# Antibody Fv mutants against a Clostridia DUF370 domain-containing protein

Target, a DUF370 domain-containing protein from Clostridia (possibly one domain of it): MYLHLGAETVVRTDSIVAVCDLDNASSSHITREALRAAEKAGKVVNVADDLPKSFVVCREDGKTRIYLSQLNTATLLKRAENISFD

Starting Fv, numbered sequentially along each chain: VH: QVQLQESGPGLVKPSQTLSLTCSFSGFSNPLNALYAGWIRQPSGKGLEWLAHILSPRNKAYNPSLKSRLTISKDTSKNQVSLKITSVTAADTAVYFCAHLDIFLYYFDYWGQGTLVTVSS VL: DIQMTQSTSSLSASVGDRVTITCRASQSIGKYVNWYQQKPGKAVKLLIYYASTLQSGVPSRFSGSGSGTDYTLTISSLQQEDFATYFCQQSYNDPLTFGQGTKLEIK

Folding the sequences together gives this model.
Amino acid sequence: MYLHLGAETVVRTDSIVAVCDLDNASSSHITREALRAAEKAGKVVNVADDLPKSFVVCREDGKTRIYLSQLNTATLLKRAENISFD
Amino acid sequence: QVQLQESGPGLVKPSQTLSLTCSFSGFSNPLNALYAGWIRQPSGKGLEWLAHILSPRNKAYNPSLKSRLTISKDTSKNQVSLKITSVTAADTAVYFCAHLDIFLYYFDYWGQGTLVTVSS
Amino acid sequence: DIQMTQSTSSLSASVGDRVTITCRASQSIGKYVNWYQQKPGKAVKLLIYYASTLQSGVPSRFSGSGSGTDYTLTISSLQQEDFATYFCQQSYNDPLTFGQGTKLEIK
Repeated sequence: MYLHLGAETVVRTDSIVAVCDLDNASSSHITREALRAAEKAGKVVNVADDLPKSFVVCREDGKTRIYLSQLNTATLLKRAENISFD
Repeated sequence: QVQLQESGPGLVKPSQTLSLTCSFSGFSNPLNALYAGWIRQPSGKGLEWLAHILSPRNKAYNPSLKSRLTISKDTSKNQVSLKITSVTAADTAVYFCAHLDIFLYYFDYWGQGTLVTVSS
Repeated sequence: DIQMTQSTSSLSASVGDRVTITCRASQSIGKYVNWYQQKPGKAVKLLIYYASTLQSGVPSRFSGSGSGTDYTLTISSLQQEDFATYFCQQSYNDPLTFGQGTKLEIK
């Protein structure tokens, strides 16, 4: 099963570890530091060129990928719930 | 205050299955609190990662132990469990559970460890 | 798989000394290195994550550095409570792997 993150990007639903809000003022300093680390290590995928609203932490084949999506967390979670029926 | 506690059998006979349980308490966000792994340490030796679990369908295992390992979690009980089948004397160790950070994959909170001895 | 090598298995030092413990990865790991302290009969304690970030509650005499394949943990002025075994761990990819450990002994 796959979740569409926007544009042409899909991920396996069983690879998803967390879906997090980038615009949330409650984002911790550790979360922002972790994202910068992942970007420097080449683990970040921009789903599109527009400003992202969320990020999706995935673990696939023993490797972390973090997808920056223009969709908000509520939209992504609703899509994930709808996919679970398949 | 975050706490993890291992529970295990102490003594296991060769060829049996070793079952371990880790109980979590003191996490402010309980759903995120059950990202966990198991690490063991034979007497006088180093730390060996065994497995971790991120979700019921996102698990990883140490390839050197192959298919002998099964990790699972029960979020309703705040527990993570590990089974090791067909144990030998080489499985004698202190077994730790630890909470896993999903961004940088460090183990920030560890249990005290439980000794498991495999002996006839 | 990524191997982590701590070439020194034990170090002797005195209180007040500056101590450096090294760790080498078998490939470049982008600063995905964590450091742990273990004392006999105690839970393992995280000291440093992401090569150089100090865990909350860890004294500032501990520091970490490195890039690529080579990483270090430094204790700027050794205290009595710092005599322990220290492990590095890579968190770049599964399987997660630890160095063999470096035992820091008095004198």

Every structure and outcome below reflects a computed prediction of the interface, and none was measured at the bench.

## Mutant 1: heavy-chain L54->F/L104->V

In the starting Fv, heavy-chain L54 (CDR-H2) lay against target V17 and R59, and heavy-chain L104 (CDR-H3) against target A34 and A37. Compared with this parent sequence, the mutant was predicted to bind far more weakly.

The Fv could not be placed reliably on the target. A bulky ring at 54 or a shorter, beta-branched residue at 104 may have spoiled the fit, but the pair did not separate these effects. Neither edit was kept.

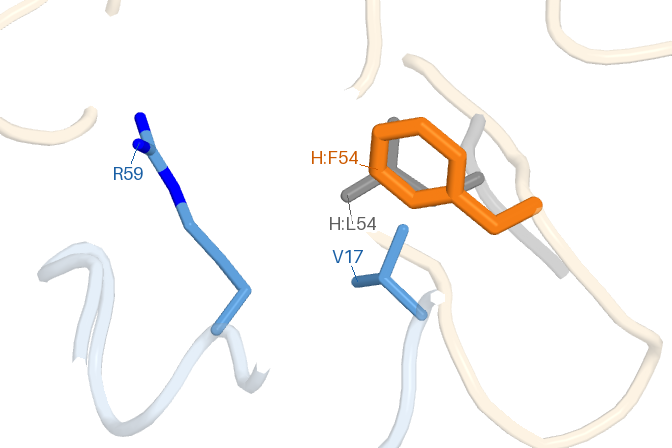
Heavy-chain L54->F near target V17 and R59, with the old side chain gray, the new one orange and target residues blue. Dashes in these pictures mark polar contacts in a single prediction; the text follows the consensus of the predictions, so the two can differ.

## Mutant 2: heavy-chain Y35->F/L104->N

Heavy-chain Y35 (CDR-H1) rested on target V17 and hydrogen-bonded to its backbone, while heavy-chain L104 covered the helical target residues A34 and A37. With both edits made, predicted binding was severely compromised.

No dependable binding geometry emerged. Phenylalanine lacked the hydrogen-bonding hydroxyl, and asparagine offered a polar amide to nonpolar alanines, so either could have contributed. Both were dropped.

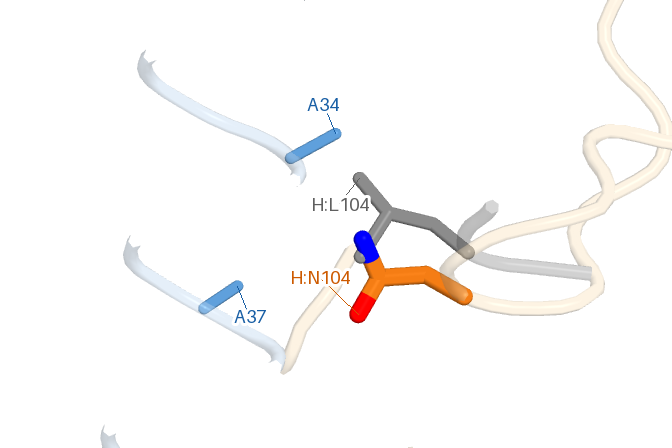
Heavy-chain L104->N beside target A34 and A37.

## Mutant 3: light-chain Y92->D/D94->S

In CDR-L3, light-chain Y92 only grazed target K43. Light-chain D94 formed a salt bridge with target R59 and sat against target G62, sharing a backbone-to-backbone hydrogen bond with it. Once both edits were in the sequence, computed affinity was much lower.

The complex was too uncertain to read contacts from. Moving the negative charge along the loop may have left target R59 unpaired, although this mutant isolated neither edit. The parent sequence stood.

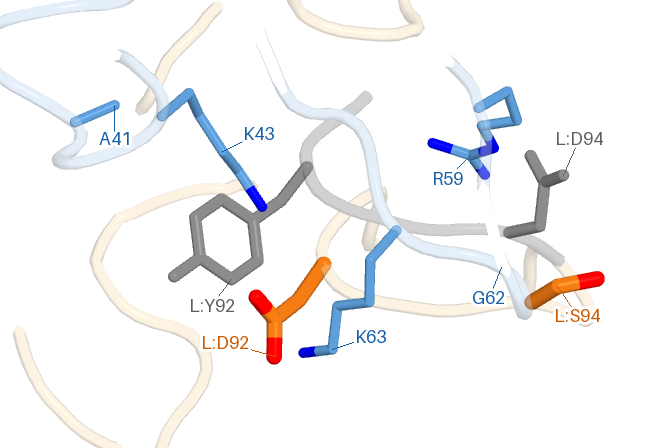
Light-chain Y92->D/D94->S with target A41, K43, R59, G62 and K63.

## Mutant 4: heavy-chain S55->T

Heavy-chain S55 (CDR-H2) had no consistent contact with the target. Given threonine there, the mutant was expected to surpass the parent sequence in binding.

Heavy-chain T55 reached target V17, a strand residue already contacted by heavy-chain Y35, L54 and I102. The added methyl group probably extended this nonpolar cluster without sacrificing the hydroxyl. The edit was carried forward into the parent sequence.

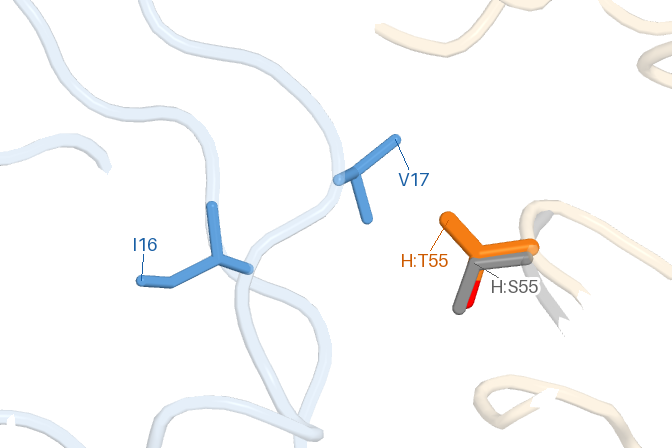
Heavy-chain S55->T next to target I16 and V17.

## Mutant 5: heavy-chain I102->K/light-chain D94->E

Heavy-chain I102 (CDR-H3) touched target V17 and V57, and light-chain D94 engaged target R59 and G62. When modeled, the pair appeared to impair binding heavily.

The prediction did not settle on a trustworthy arrangement. Lysine would be costly to bury between valines, and glutamate, though still acidic, might have been too long for the existing salt bridge. Their shares were unknown, and both were discarded.

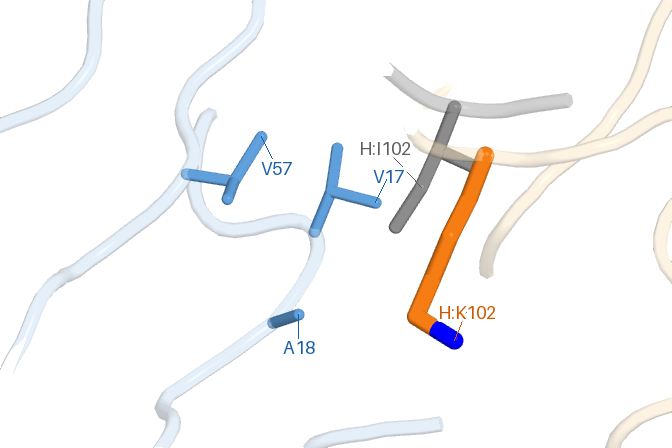
Heavy-chain I102->K with target V17, A18 and V57.

## Mutant 6: heavy-chain N58->H

Heavy-chain N58 (CDR-H2) hydrogen-bonded to the target backbone at D14 and R59. Against the parent sequence, the histidine mutant was predicted to be a far weaker binder.

Its position on the target was uncertain. Hydrogen bonds to a backbone demand particular distances and angles, which the larger imidazole probably could not match. Asparagine stayed.

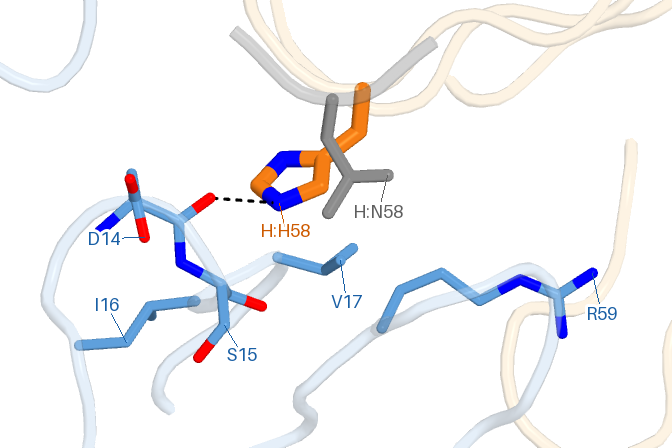
Heavy-chain N58->H among target D14, S15, I16, V17 and R59.

## Mutant 7: light-chain D94->S

Light-chain D94, the partner of target R59 and G62, became serine, this time with light-chain Y92 intact. With this edit alone, modeled binding was badly compromised.

No reliable complex was obtained. Serine could in principle keep a backbone hydrogen bond but could not form a salt bridge, which pointed to the lost carboxylate. The edit was not kept.

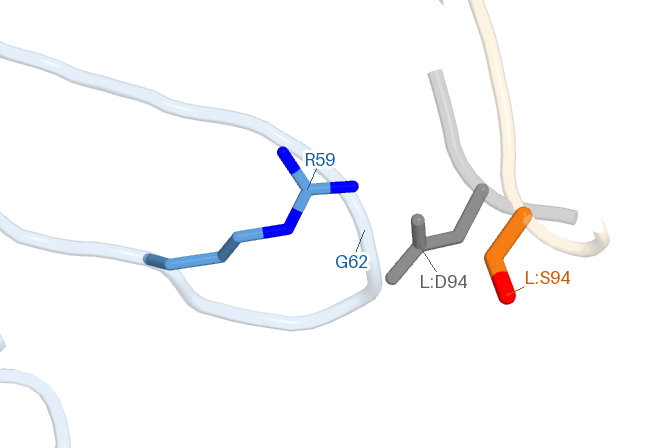
Light-chain D94->S beside target R59 and G62.

## Mutant 8: light-chain D94->G

Glycine removed the light-chain D94 side chain that had met target R59 and G62. With it in place, predicted affinity fell steeply.

New contacts could not be assigned with confidence. Glycine may have loosened the loop, but the loss of charge it shared with serine was the simpler explanation. The parent sequence was unchanged.

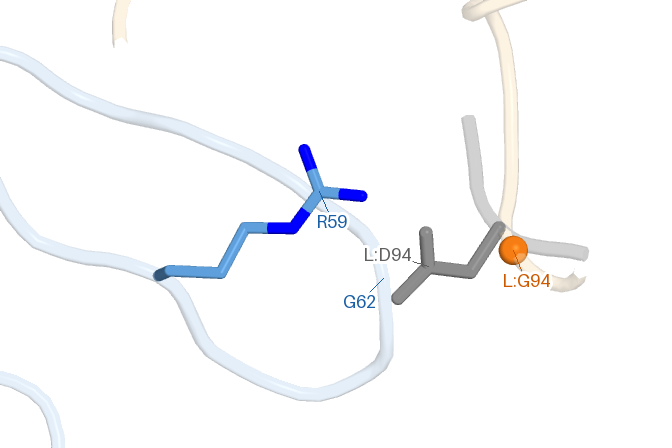
Light-chain D94->G near target R59 and G62.

## Mutant 9: heavy-chain I102->L

Heavy-chain I102 spanned the target strand residues V17 and V57. Given its isomer leucine, the mutant was expected to fall short of the parent sequence in binding.

Heavy-chain L102 still met target V17 but no longer reached V57. Size and hydrophobicity had hardly changed, so the position of the branch probably mattered. Isoleucine was retained.

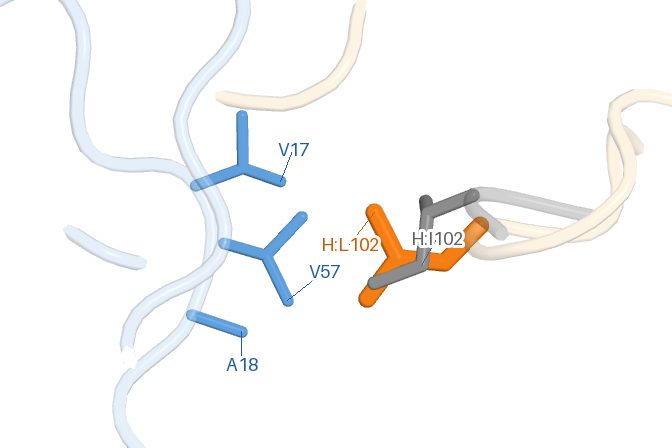
Heavy-chain I102->L with target V17, A18 and V57.

## Mutant 10: heavy-chain L54->I/light-chain Y92->Q

Heavy-chain L54 lay on target V17 and R59, while light-chain Y92 brushed target K43 and G62. Modeled together, the edits appeared to impair binding greatly.

The Fv had no well-defined placement. Beta branching at 54 could have disturbed the cluster around target V17, or the light-chain loop could have needed its aromatic ring. This mutant alone could not tell which, and it was set aside.

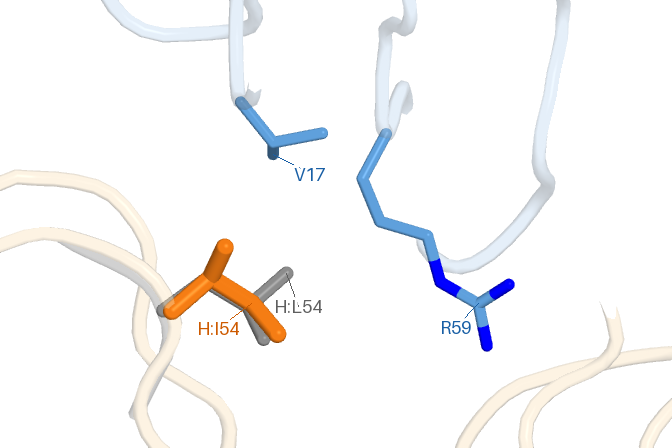
Heavy-chain L54->I beside target V17 and R59.

## Mutant 11: heavy-chain Y106->A/light-chain D94->T

Heavy-chain Y106 (CDR-H3) made only glancing contact with target I30, and light-chain D94 held target R59 and G62. Relative to the parent sequence, predicted binding was far weaker.

The modeled orientation was unreliable. Losing the aspartate could have sufficed, as it had with serine and glycine, so the cost of trimming the tyrosine remained unknown. Neither edit went forward.

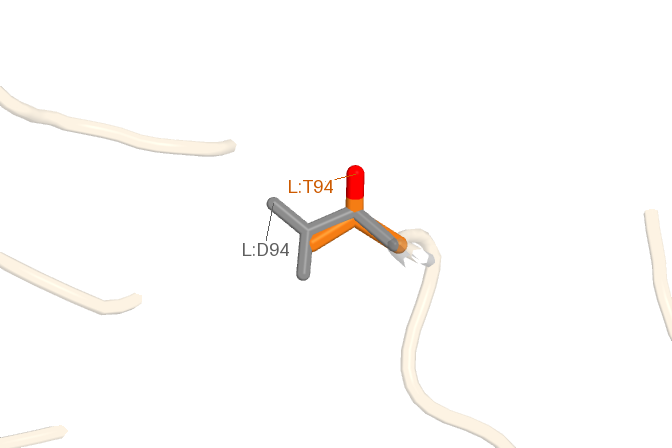
Light-chain D94->T, with the old binder laid onto the new pose and no target residue close enough to draw.

## Mutant 12: light-chain Y92->Q

Light-chain Y92, at the fringe of target K43 and G62, was edited by itself. With glutamine there, predicted binding was essentially untouched.

Light-chain Q92 skimmed target G62 and K63, trading one marginal contact for another. The ring seemed dispensable in this background, which made heavy-chain L54->I the likelier cause of the loss in mutant 10. The parent sequence kept tyrosine.

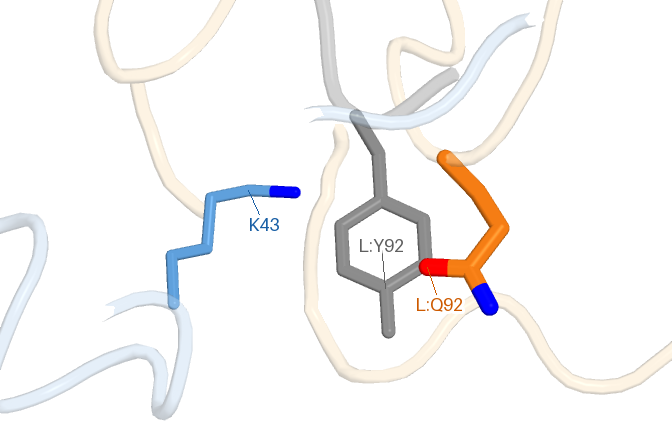
Light-chain Y92->Q near target K43.

## Mutant 13: light-chain D94->H

Histidine replaced light-chain D94 at its contact with target R59 and G62. Once it was in the sequence, computed affinity was again much lower.

No credible interface was resolved. A larger, mostly neutral ring presumably could not replace the carboxylate opposite arginine, suggesting that polarity alone was insufficient. Aspartate remained.

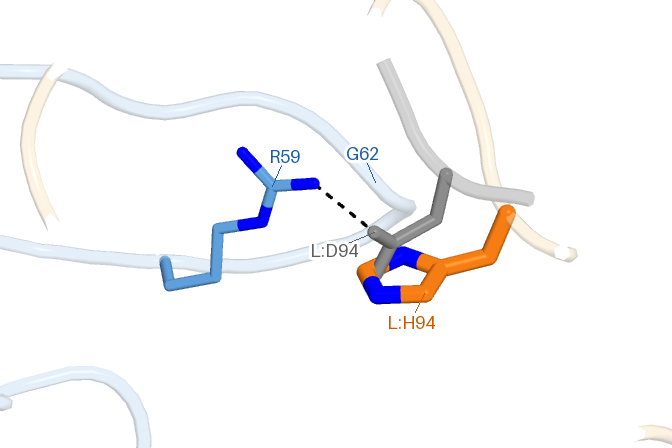
Light-chain D94->H with target R59 and G62.

## Mutant 14: heavy-chain Y105->F

Heavy-chain Y105 (CDR-H3) leaned on target R59. Given phenylalanine, the mutant was expected to bind better than the parent sequence.

Heavy-chain F105 kept the same partner, so the contacts did not explain the gain. One possibility was that the hydroxyl had been partly buried without a compensating hydrogen bond. The edit joined heavy-chain S55->T in the parent sequence.

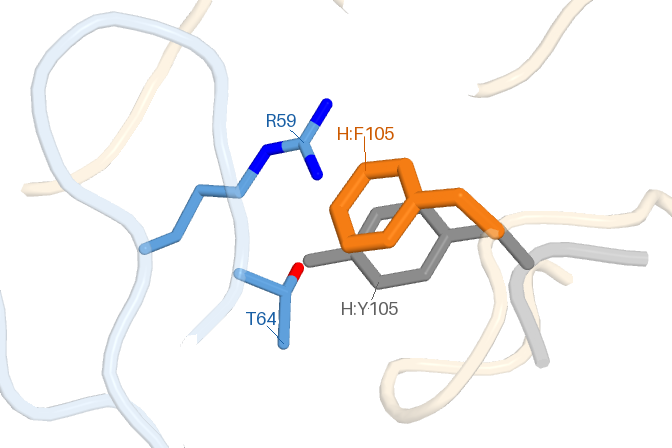
Heavy-chain Y105->F beside target R59 and T64.

## Mutant 15: heavy-chain F103->S

Heavy-chain F103 (CDR-H3) nestled between target A34 and A38 on a helix and F55, V57 and I66 on the strands. The modeled serine appeared to impair binding.

The Fv shifted, and heavy-chain S103 met target I30 instead. Heavy-chain Y35 gained a hydrogen bond to target H29, and heavy-chain L104 gained contact with target A34. These apparently did not compensate for taking the ring out of a hydrophobic pocket. The edit was dropped.

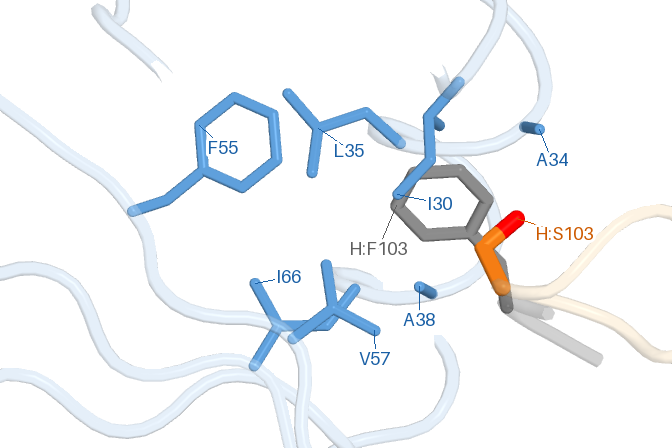
Heavy-chain F103->S with target I30, A34, L35, A38, F55, V57 and I66.

## Mutant 16: heavy-chain R57->S/F103->H

Heavy-chain R57 (CDR-H2) lay along target D14, and heavy-chain F103 filled the pocket between helix and strands. Beside the parent sequence, this mutant was predicted to bind more weakly.

Heavy-chain S57 scarcely reached target D14, and heavy-chain H103 retained only target A34. Histidine was probably too polar for the pocket, while serine gave up reach and a positive charge near an aspartate. Either could have mattered, and neither was kept.

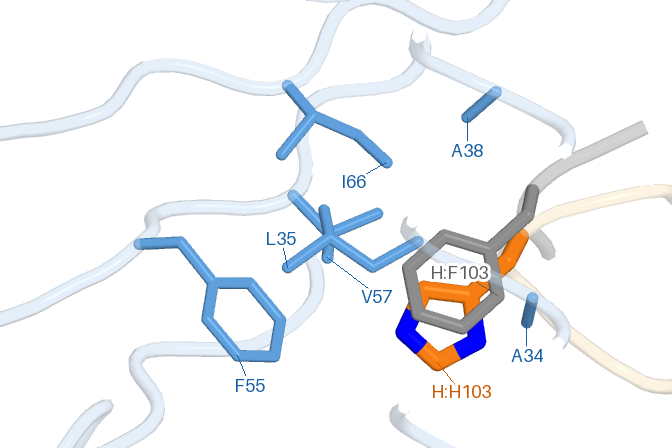
Heavy-chain F103->H among target A34, L35, A38, F55, V57 and I66.

## Mutant 17: heavy-chain L54->F

Heavy-chain L54, in contact with target V17 and R59, became phenylalanine without an accompanying edit. With that change, computed binding was compromised.

Heavy-chain F54 kept target V17 but lost R59. Heavy-chain Y35, I102 and F103 also lost their packing against target V17, V57 and I66, respectively. In exchange, heavy-chain P56 and L104 reached target D86 and A34, and heavy-chain N58 hydrogen-bonded to the target S15 backbone. The larger ring seemed to have pried the central hydrophobic contacts apart, so leucine stayed.

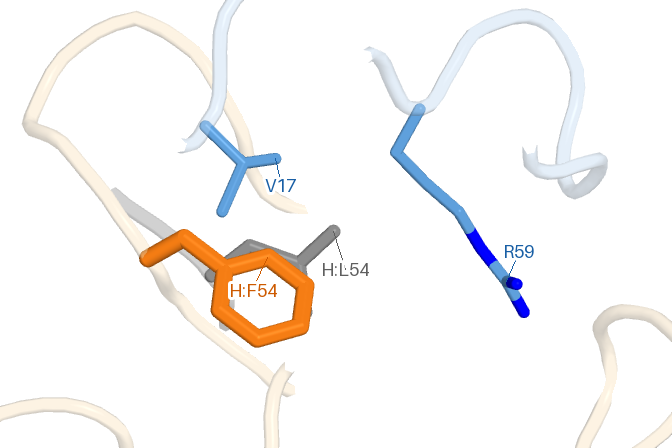
Heavy-chain L54->F next to target V17 and R59.

## Mutant 18: light-chain Y32->N/N93->I

Light-chain Y32 (CDR-L1) rested on target A41 and K43 and hydrogen-bonded to the A41 backbone. Light-chain N93 (CDR-L3) touched target K63. Once both edits were in, predicted affinity was higher.

Light-chain N32 gave up target A41 and hydrogen-bonded to K43, while light-chain I93 covered target G62 and K63. Elsewhere, light-chain Y92 gained a hydrogen bond to target K63, and heavy-chain N29 reached target I30. The small amide may have suited the tip of one lysine, and isoleucine the nonpolar stem of the other, but neither edit could be credited alone. Both were carried forward.

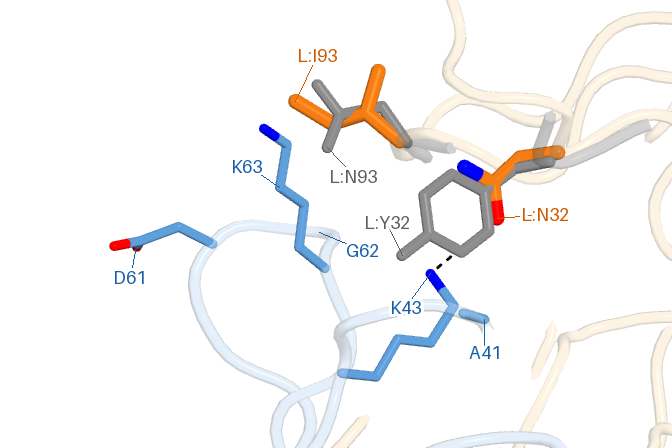
Light-chain Y32->N/N93->I with target A41, K43, D61, G62 and K63.

## Heavy-chain S55->T/Y105->F with light-chain Y32->N/N93->I

Mutant 18, carrying all four retained edits, ranked best overall. It had a confidently modeled interface and was predicted to bind far better than the starting Fv.

Final sequence: VH: QVQLQESGPGLVKPSQTLSLTCSFSGFSNPLNALYAGWIRQPSGKGLEWLAHILTPRNKAYNPSLKSRLTISKDTSKNQVSLKITSVTAADTAVYFCAHLDIFLFYFDYWGQGTLVTVSS VL: DIQMTQSTSSLSASVGDRVTITCRASQSIGKNVNWYQQKPGKAVKLLIYYASTLQSGVPSRFSGSGSGTDYTLTISSLQQEDFATYFCQQSYIDPLTFGQGTKLEIK

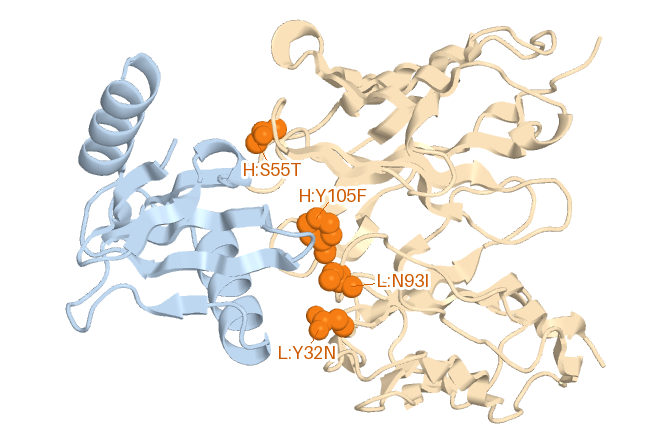
The whole final complex, with the target pale blue, the binder pale orange and side chains that differ from the start as orange spheres.

## What the predictions favored

The predictions favored closely fitted hydrophobic side chains at the center. Heavy-chain F103 filled the pocket formed by target A34, L35, A38, F55, V57 and I66, and heavy-chain I102 bridged target V17 and V57. Heavy-chain Y35, L54 and T55 surrounded target V17, with threonine preferred over serine at 55.

Around this center, they favored specific polar partners: light-chain D94 for the salt bridge to target R59, and the compact amide of heavy-chain N58 for the target backbone. Against R59, heavy-chain 105 did better as phenylalanine than as tyrosine. Near target K43, G62 and K63, light-chain N32 and I93 were favored as a pair. Light-chain 92 tolerated glutamine, though that was tested before its tyrosine gained a hydrogen bond.

The predictions argued against removing the charge at light-chain 94, placing histidine at heavy-chain 58, or putting a small polar residue at heavy-chain 103. Even hydrophobic swaps were disfavored when they changed the shape, including leucine at heavy-chain 102 and phenylalanine, or probably isoleucine, at heavy-chain 54.